A nanobody against a lambda phage pyridoxal phosphate dependent enzyme from Shewanella

The starting design was a 122-residue nanobody (VHH) that sat with all three CDR loops against a helical surface of the target, a lambda phage pyridoxal phosphate dependent enzyme from Shewanella. The target sequence may represent one domain of the protein. Every structure and binding effect described here was computed, not measured.

Target sequence: MNKILMSVTNPNGFKLELLLKQLQEEVAEKTARVAHDKSELAEKVKSNNLQIIKLLSEAEALQVESFKLMAAKAPDTGPLGYPRIGK

Starting design: QVQLQESGGGLVQAGGSLRLSCAASGTIDLILTMGWYRQAPGKEREFVATIYLSGSAEYADSVKGRFTISRDNAKNTVYLQMNSLKPEDTAVYYCAVKAFSLDDTSGLRRYWGQGTQVTVSS

A model of the two together, with the target as the first chain:
Amino acid sequence: MNKILMSVTNPNGFKLELLLKQLQEEVAEKTARVAHDKSELAEKVKSNNLQIIKLLSEAEALQVESFKLMAAKAPDTGPLGYPRIGK
Amino acid sequence: QVQLQESGGGLVQAGGSLRLSCAASGTIDLILTMGWYRQAPGKEREFVATIYLSGSAEYADSVKGRFTISRDNAKNTVYLQMNSLKPEDTAVYYCAVKAFSLDDTSGLRRYWGQGTQVTVSS
Repeated sequence: MNKILMSVTNPNGFKLELLLKQLQEEVAEKTARVAHDKSELAEKVKSNNLQIIKLLSEAEALQVESFKLMAAKAPDTGPLGYPRIGK
Repeated sequence: QVQLQESGGGLVQAGGSLRLSCAASGTIDLILTMGWYRQAPGKEREFVATIYLSGSAEYADSVKGRFTISRDNAKNTVYLQMNSLKPEDTAVYYCAVKAFSLDDTSGLRRYWGQGTQVTVSS
């Protein structure tokens, strides 16, 4: 049960928005490797993978928006160590 | 199998504005990123801006605040709005996309346009 995301207890973890960008790229690469398989099952899996990439991009957009909103709430003390959420 | 067509370049006075467009066509199942690079005579090609499928954007420090990138996913088109232009912005501007097609087994690839000249006079 290794933690993946960056946090106080996992400072070398991934920032969520960067992880989501990397996953989009890796799912695209994985899907491209099986492009030659034209079976009905393979076509459905490839279609699902394209949708997965779209959903990952939507998740990325939400994370980016959250950081912008937090920065606007307390823009002058970003490196202070105090959480911007939970006041 | 992806073709890129840039437009919107030209000659403009310093302080002026231009808007570049780049339309992607061909066999495309997904475009992950679209962006702009530039190359001045005798210089290496340099990054200008990129926009992700999510709509998030990254800019080179030299253009941040003056240039705005956007994309229209329905038209497979990327735009670069260039304001407050300086003579240092003079270059050939290249569109680039990272895309793949399910008909191509070579994976995710970067494609380049032919470039459009931007000249900013002082």

Numbering runs sequentially along each chain and follows no antibody scheme. In CDR1, Leu30 lay against the target's Ile53, and Leu32 against its Glu25. In CDR2, Tyr52 and Glu58 met the target's Lys21, the latter through a salt bridge, while Leu53 rested on its Ser57. The binder's Ser54 and Ser56 hydrogen-bonded to the target's Glu60, with Ser54 also touching its Ala61. In CDR3, Lys98 formed a salt bridge with the target's Glu25, Phe100 covered its Ala28, Leu50 and Ile53, and Leu102 reached its Lys46 and Leu50.

Each step made one or two changes to the working design, the best binder up to that point, and was compared with it.

Step 1. Leu32→Asn in CDR1 with Lys98→His in CDR3 was predicted to reduce affinity sharply. Both original residues had engaged the target's Glu25, and the variant could not be placed on the target with confidence. Histidine is shorter than lysine and mostly uncharged, so it is a poor salt-bridge partner, while asparagine gives up leucine's nonpolar surface. Either could have been responsible, and neither was kept.

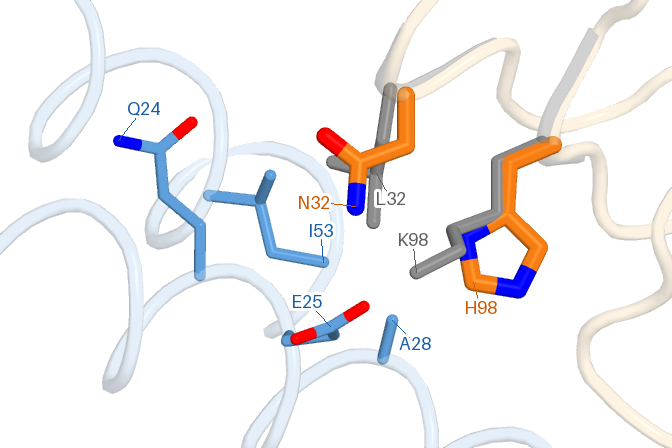
Leu32→Asn and Lys98→His, laid onto the earlier pose near the target's Gln24, Glu25, Ala28 and Ile53, with old side chains gray, new ones orange and target residues blue. Each close-up shows one of several predicted models, with close polar atoms joined by dashes; the text follows the consensus of the predictions, so the two can differ.

Step 2. With Glu58→Asp in CDR2 and Phe100→Val in CDR3, predicted binding outperformed the working design. Asp58 lost the salt bridge to the target's Lys21, and Val100 kept only Ala28 of the patch phenylalanine had covered. However, the binder's Leu30 gained the target's Leu50, and Leu102 gained its Thr31 and Ala35. Removing the bulky ring may have let the neighboring leucines settle closer, although the two changes were not separated. Both were carried forward.

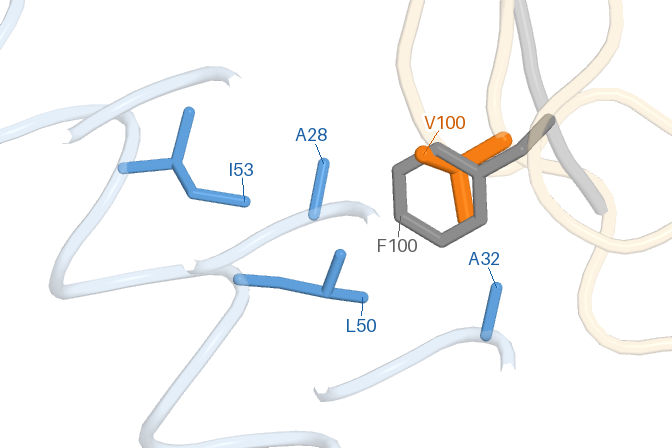
Phe100→Val beside the target's Ala28, Ala32, Leu50 and Ile53.

Step 3. Lys98→Arg with Leu102→Met, both in CDR3, gave a looser modelled grip than before. Arg98 preserved the salt bridge to the target's Glu25. Leu102 had spanned the target's Thr31, Ala35 and Lys46, but methionine held only Ala35, while the binder's Val100 picked up the target's Ala32. The lost contacts suggest that branched leucine fitted this spot better than flexible methionine, though the pairing leaves that uncertain. The variant was set aside.

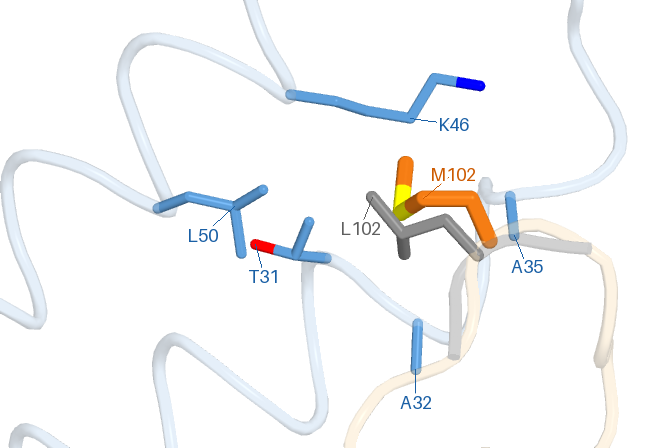
Leu102→Met among the target's Thr31, Ala32, Ala35, Lys46 and Leu50.

Step 4. For Leu30→Ile in CDR1 with Gly107→Met in CDR3, expected binding was on par with the working design's. Isoleucine retained leucine's contacts with the target's Leu50 and Ile53 but dropped Lys54. Met107, for all its length, only grazed the target's Ala32, as glycine had. The interface apparently tolerated the pair without benefiting, and the working design stayed as it was.

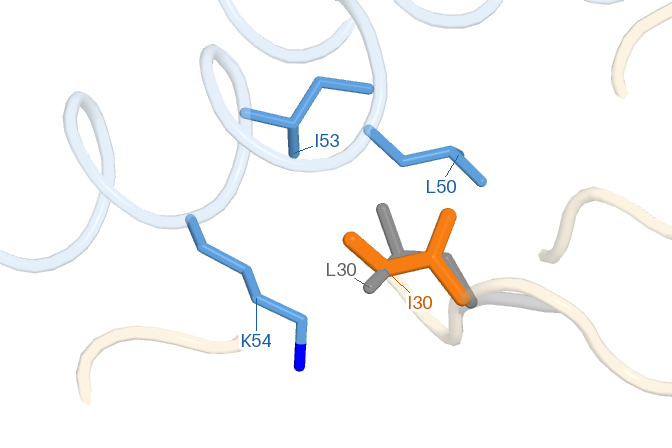
Leu30→Ile next to the target's Leu50, Ile53 and Lys54.

Step 5. The variant with Leu32→Gly in CDR1 and Leu102→Ile in CDR3 showed much poorer predicted binding. No reliable pose emerged. Glycine removed the side chain that had lain against the target's Glu25 and probably made the loop more flexible. Isoleucine altered the branching of the residue that had spanned the target's Thr31, Ala35 and Lys46. Their separate effects were unknown, and both were dropped.

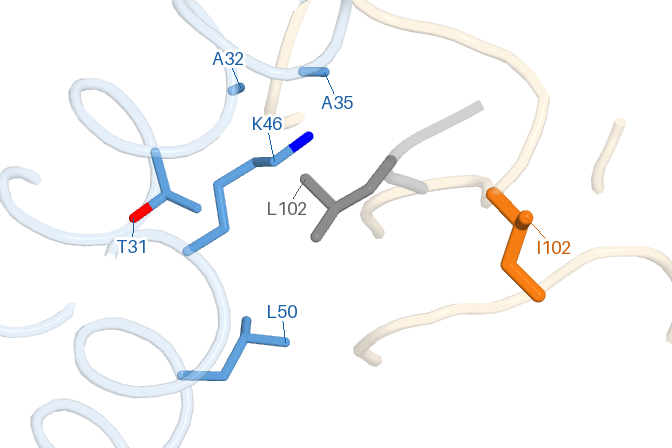
Leu102→Ile, laid onto the earlier pose, with the target's Thr31, Ala32, Ala35, Lys46 and Leu50.

Step 6. Leu32→Thr alone was computed to be an affinity-reducing change. Where leucine had pressed against the target's Glu25, threonine merely brushed Glu25 and Ala28. This isolated a cost at binder position 32, probably because a shorter, more polar side chain covered less of the helix. Even a glutamate offers a nonpolar stem for a leucine to lie against. Leu32 stayed.

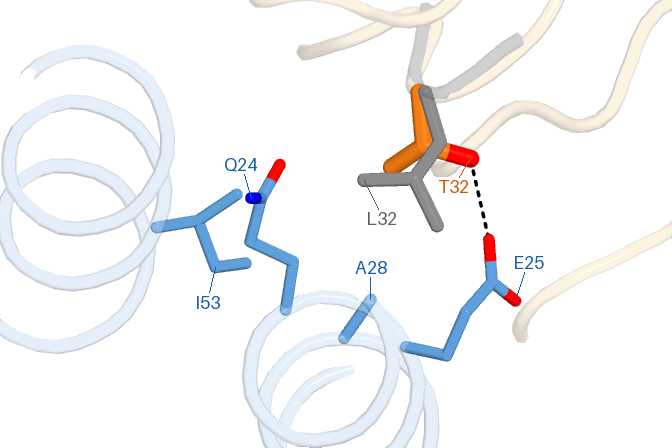
Leu32→Thr near the target's Gln24, Glu25, Ala28 and Ile53.

Step 7. With Arg109→Lys in CDR3, predicted binding paralleled that of the working design. Neither side chain made lasting contact with the target, and the positive charge was conserved, so the interface presumably had little to respond to. The change was not adopted.

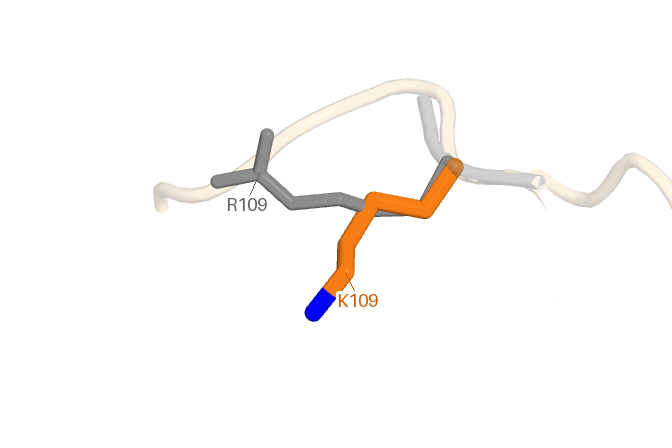
Arg109→Lys, with no target residue close enough to be drawn.

Step 8. Leu32→His left the modelled grip far looser than before. Histidine touched and hydrogen-bonded to the target's Gln24 in place of leucine's contact with Glu25, and the binder's Leu108 lost the target's Glu29. The new hydrogen bond evidently did not compensate. A flat, polar ring may have suited this space poorly and disturbed CDR3 nearby. Leucine was again retained.

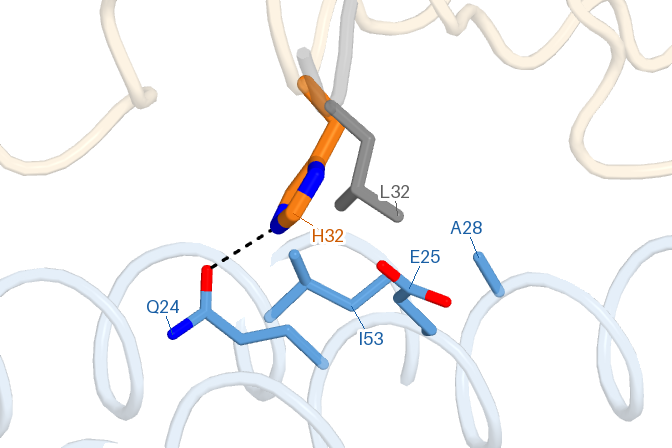
Leu32→His with the target's Gln24, Glu25, Ala28 and Ile53.

Step 9. For Leu32→Val in CDR1 with Tyr52→Ser in CDR2, binding was expected to be weaker than the working design's. The pose shifted, taking Val32 to the target's Ser57, away from Glu25. Ser52 lacked tyrosine's contact with the target's Lys21 and only skimmed its Ala61. The target's Leu50 exchanged the binder's Leu30 for Asp29 and Val100. The binder's Leu53 and Ser54 both left the target's Ser57, with Leu53 gaining its Lys54. Shrinking both side chains may have removed support for the original seating, and neither change was kept.

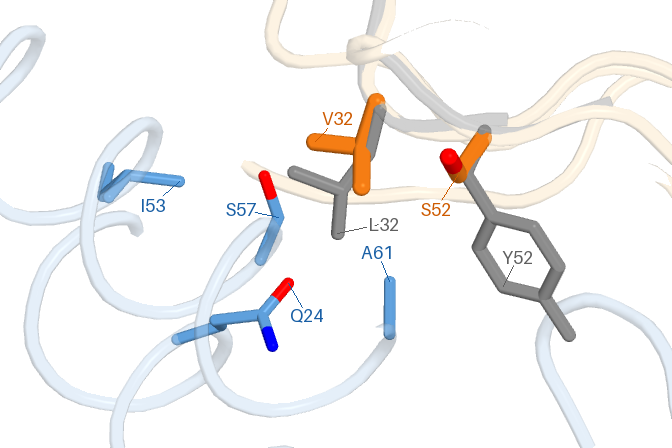
Leu32→Val and Tyr52→Ser, with the old binder laid onto the new pose, near the target's Gln24, Ile53, Ser57 and Ala61.

Step 10. The variant with Asp29→Glu in CDR1 and Asp58→Phe in CDR2 showed poorer computed binding. Either acid at binder position 29 made only glancing contact with the target's Leu50. Phe58 reached the target's Lys21, which aspartate had not, but the binder's Leu102 lost the target's Thr31 and Ala35. The binder's Leu108 also traded its packing against the target's Glu29 for a backbone hydrogen bond. A gain in CDR2 may thus have come at the expense of CDR3. The pair was discarded.

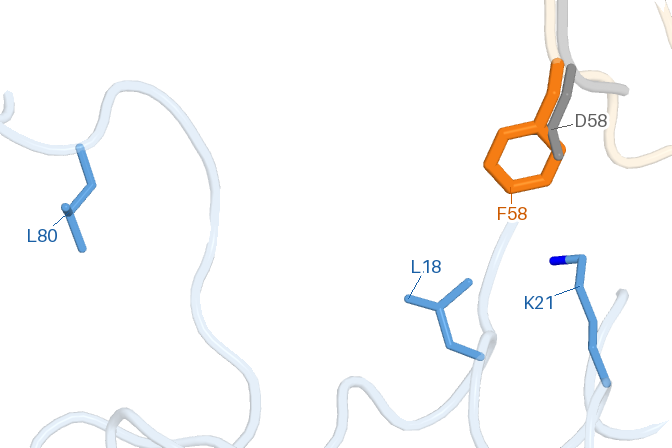
Asp58→Phe beside the target's Leu18, Lys21 and Leu80.

Step 11. Leu53→Phe in CDR2 with Asp104→Gln in CDR3 was predicted to lower affinity. Phe53 stayed against the target's Ser57, while Gln104 lost aspartate's faint contact with the target's Ala35 and His36. The binder's Ser54 swapped packing against the target's Ser57 for a backbone hydrogen bond, Ser56 lost its hydrogen bond to the target's Glu60, and Leu30 left the target's Leu50. The larger ring may have displaced its neighbors, though it was not tested alone. Neither change went forward.

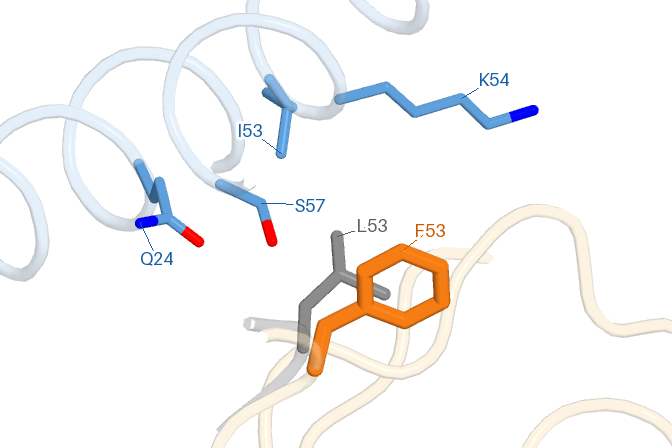
Leu53→Phe with the target's Gln24, Ile53, Lys54 and Ser57.

Step 12. With Lys98→Arg and Gly107→Pro, both in CDR3, modelled binding surpassed the working design's. Arg98 kept the salt bridge to the target's Glu25, hydrogen-bonded to its Gln24 and lay along its Lys21, despite the like charges. Pro107 sat against the target's Ala28, Glu29 and Ala32, where glycine had only grazed Ala32.

The pose shifted as well. The binder's Leu32 moved from the target's Glu25 to its Ile53, Tyr52 moved from its Lys21 to its Ala61, and Asp29 replaced Leu30 at its Leu50. Proline may have stiffened the loop into a shape that let arginine's broad head reach further partners. Arginine had not improved the prediction when paired with Met102 in step 3, so its value may depend on context. Both changes entered the working design.

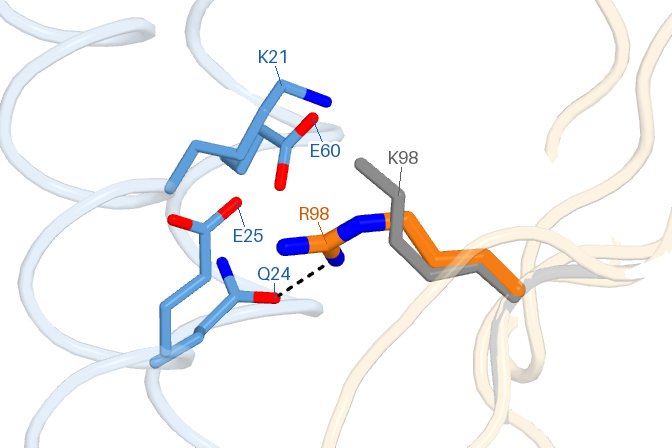
Lys98→Arg, with the old binder laid onto the new pose, near the target's Lys21, Gln24, Glu25 and Glu60.

Step 13. Leu30→Tyr in CDR1 with Leu108→Asn in CDR3 made the predicted grip much looser. The variant had no trustworthy placement on the target. Leu30 had rested on the target's Ile53 and Lys54, and Leu108 on its Gln24, Glu25 and Ala28. Tyrosine may have crowded the first site, or asparagine may have been too small and polar for the second. Both leucines stayed.

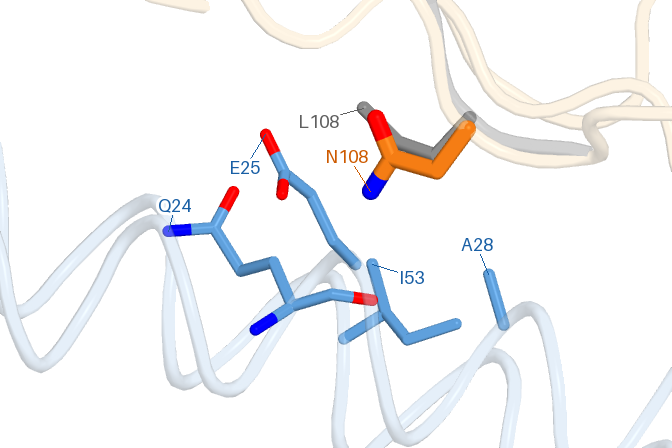
Leu108→Asn near the target's Gln24, Glu25, Ala28 and Ile53.

Step 14. For Arg98→Ser in CDR3, expected binding was weaker than the working design's. Serine kept none of arginine's interactions with the target's Lys21, Gln24 and Glu25, and the binder's Leu108 also lost Glu25. As a lone change, this supported the inference that position 98 needed reach and positive charge. Arginine was retained.

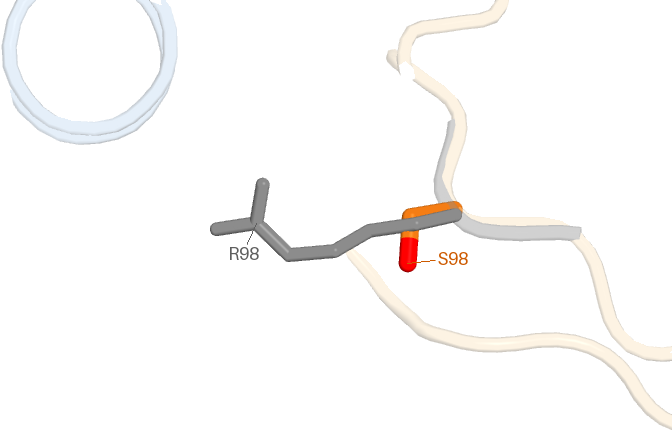
Arg98→Ser, with the old binder laid onto the new pose and no target residue close enough to be drawn.

Step 15. The variant with Asp29→Gly in CDR1 and Arg98→Lys in CDR3 showed far poorer modelled binding. Glycine kept only a trace of aspartate's contact with the target's Leu50. Lysine held the salt bridge to the target's Glu25 but lost its Lys21 and Gln24. The pose moved, with the binder's Leu32 leaving the target's Ile53 for Glu25 and Ala28, and Tyr52 returning from the target's Ala61 to Lys21. The binder's Leu53 also lost the target's Lys54. Charge alone may have been insufficient to hold the newer seating, but glycine could also have unsettled CDR1. Both changes were dropped.

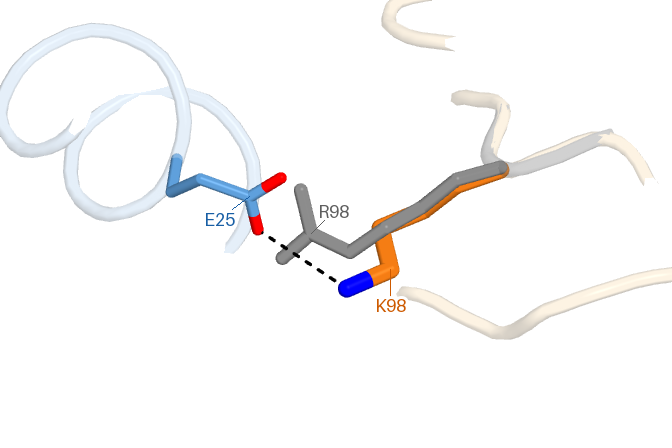
Arg98→Lys, with the old binder laid onto the new pose, beside the target's Glu25.

Step 16. Tyr52→Phe in CDR2 with Arg98→Ser in CDR3 reduced predicted affinity. Ser98 again lost all of arginine's contacts. Phe52 lay against the target's Lys21, whereas tyrosine had met its Ala61, and the binder's Asp29 lost the target's Leu50. Because serine alone had already been unfavorable, this step said little about the value of the tyrosine hydroxyl. The working design was unchanged.

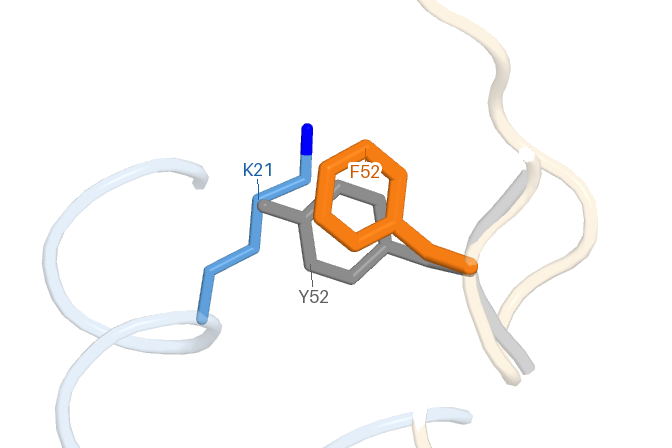
Tyr52→Phe, with the old binder laid onto the new pose, beside the target's Lys21.

Step 17. With Ser56→Ile in CDR2, computed binding outperformed the working design. Ser56 had by then ceased to hold the target, whereas isoleucine nestled against the target's Ala61, Leu62 and Glu65. The binder's Asp58 gained the target's Val64 while losing a salt bridge to its Lys68, and Arg98 added a hydrogen bond to the backbone of the target's Lys21. Covering a largely nonpolar patch probably outweighed the lost charge pair. The change was kept.

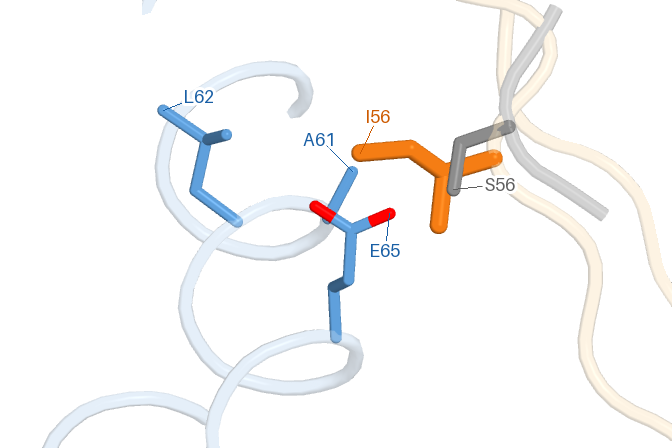
Ser56→Ile against the target's Ala61, Leu62 and Glu65.

The best design overall came from step 17 and carried Ser56→Ile, Glu58→Asp, Lys98→Arg, Phe100→Val and Gly107→Pro. It was predicted to bind far better than the starting design, with a confidently modelled interface.

Final design: QVQLQESGGGLVQAGGSLRLSCAASGTIDLILTMGWYRQAPGKEREFVATIYLSGIADYADSVKGRFTISRDNAKNTVYLQMNSLKPEDTAVYYCAVRAVSLDDTSPLRRYWGQGTQVTVSS

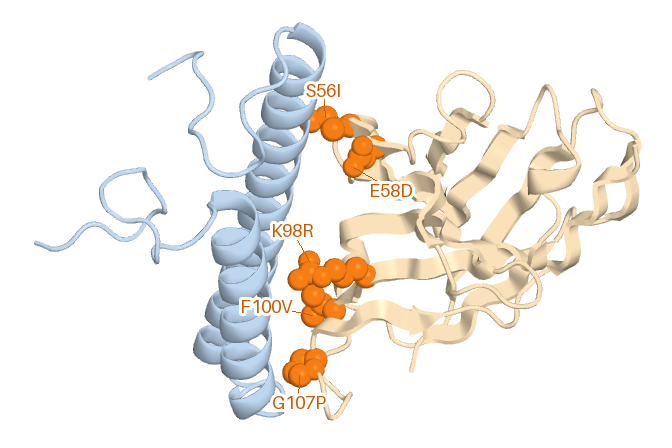
The whole final complex, with the target pale blue, the binder pale orange and side chains that differ from the start shown as orange spheres.

Against this target, the predictions favored close nonpolar contact along its helices, supported by a long, positively charged side chain. The binder's Arg98 filled that role at the target's Lys21, Gln24 and Glu25. Nearby, Pro107 and Leu108 covered the target from Gln24 to Ala32, Leu102 reached its Thr31, Ala32, Ala35 and Lys46, and the compact Val100 met its Ile53. Proline and valine each arrived with a second change, so their individual contributions remained uncertain.

In CDR1, the models favored leucine at position 32, which finally lay against the target's Ile53 and Ser57, and leucine or isoleucine at position 30. The binder's Asp29 rested on the target's Leu50. In CDR2, they favored a branched nonpolar residue at position 56. Beside it, Leu53 touched the target's Lys54, and Tyr52 hydrogen-bonded to its Glu60 while covering Ala61 and Val64. The binder's Ala57 backbone and Asp58 met the target's Lys68.

The predictions argued most directly against smaller or polar replacements for the binder's Leu32 and against shortening Arg98 to serine. Paired changes also counselled caution over replacing Leu102 or Leu108, or adding aromatic bulk at binder positions 30, 53 and 58. An extra hydrogen bond or contact tended not to help predicted binding when it came at the cost of nonpolar packing elsewhere.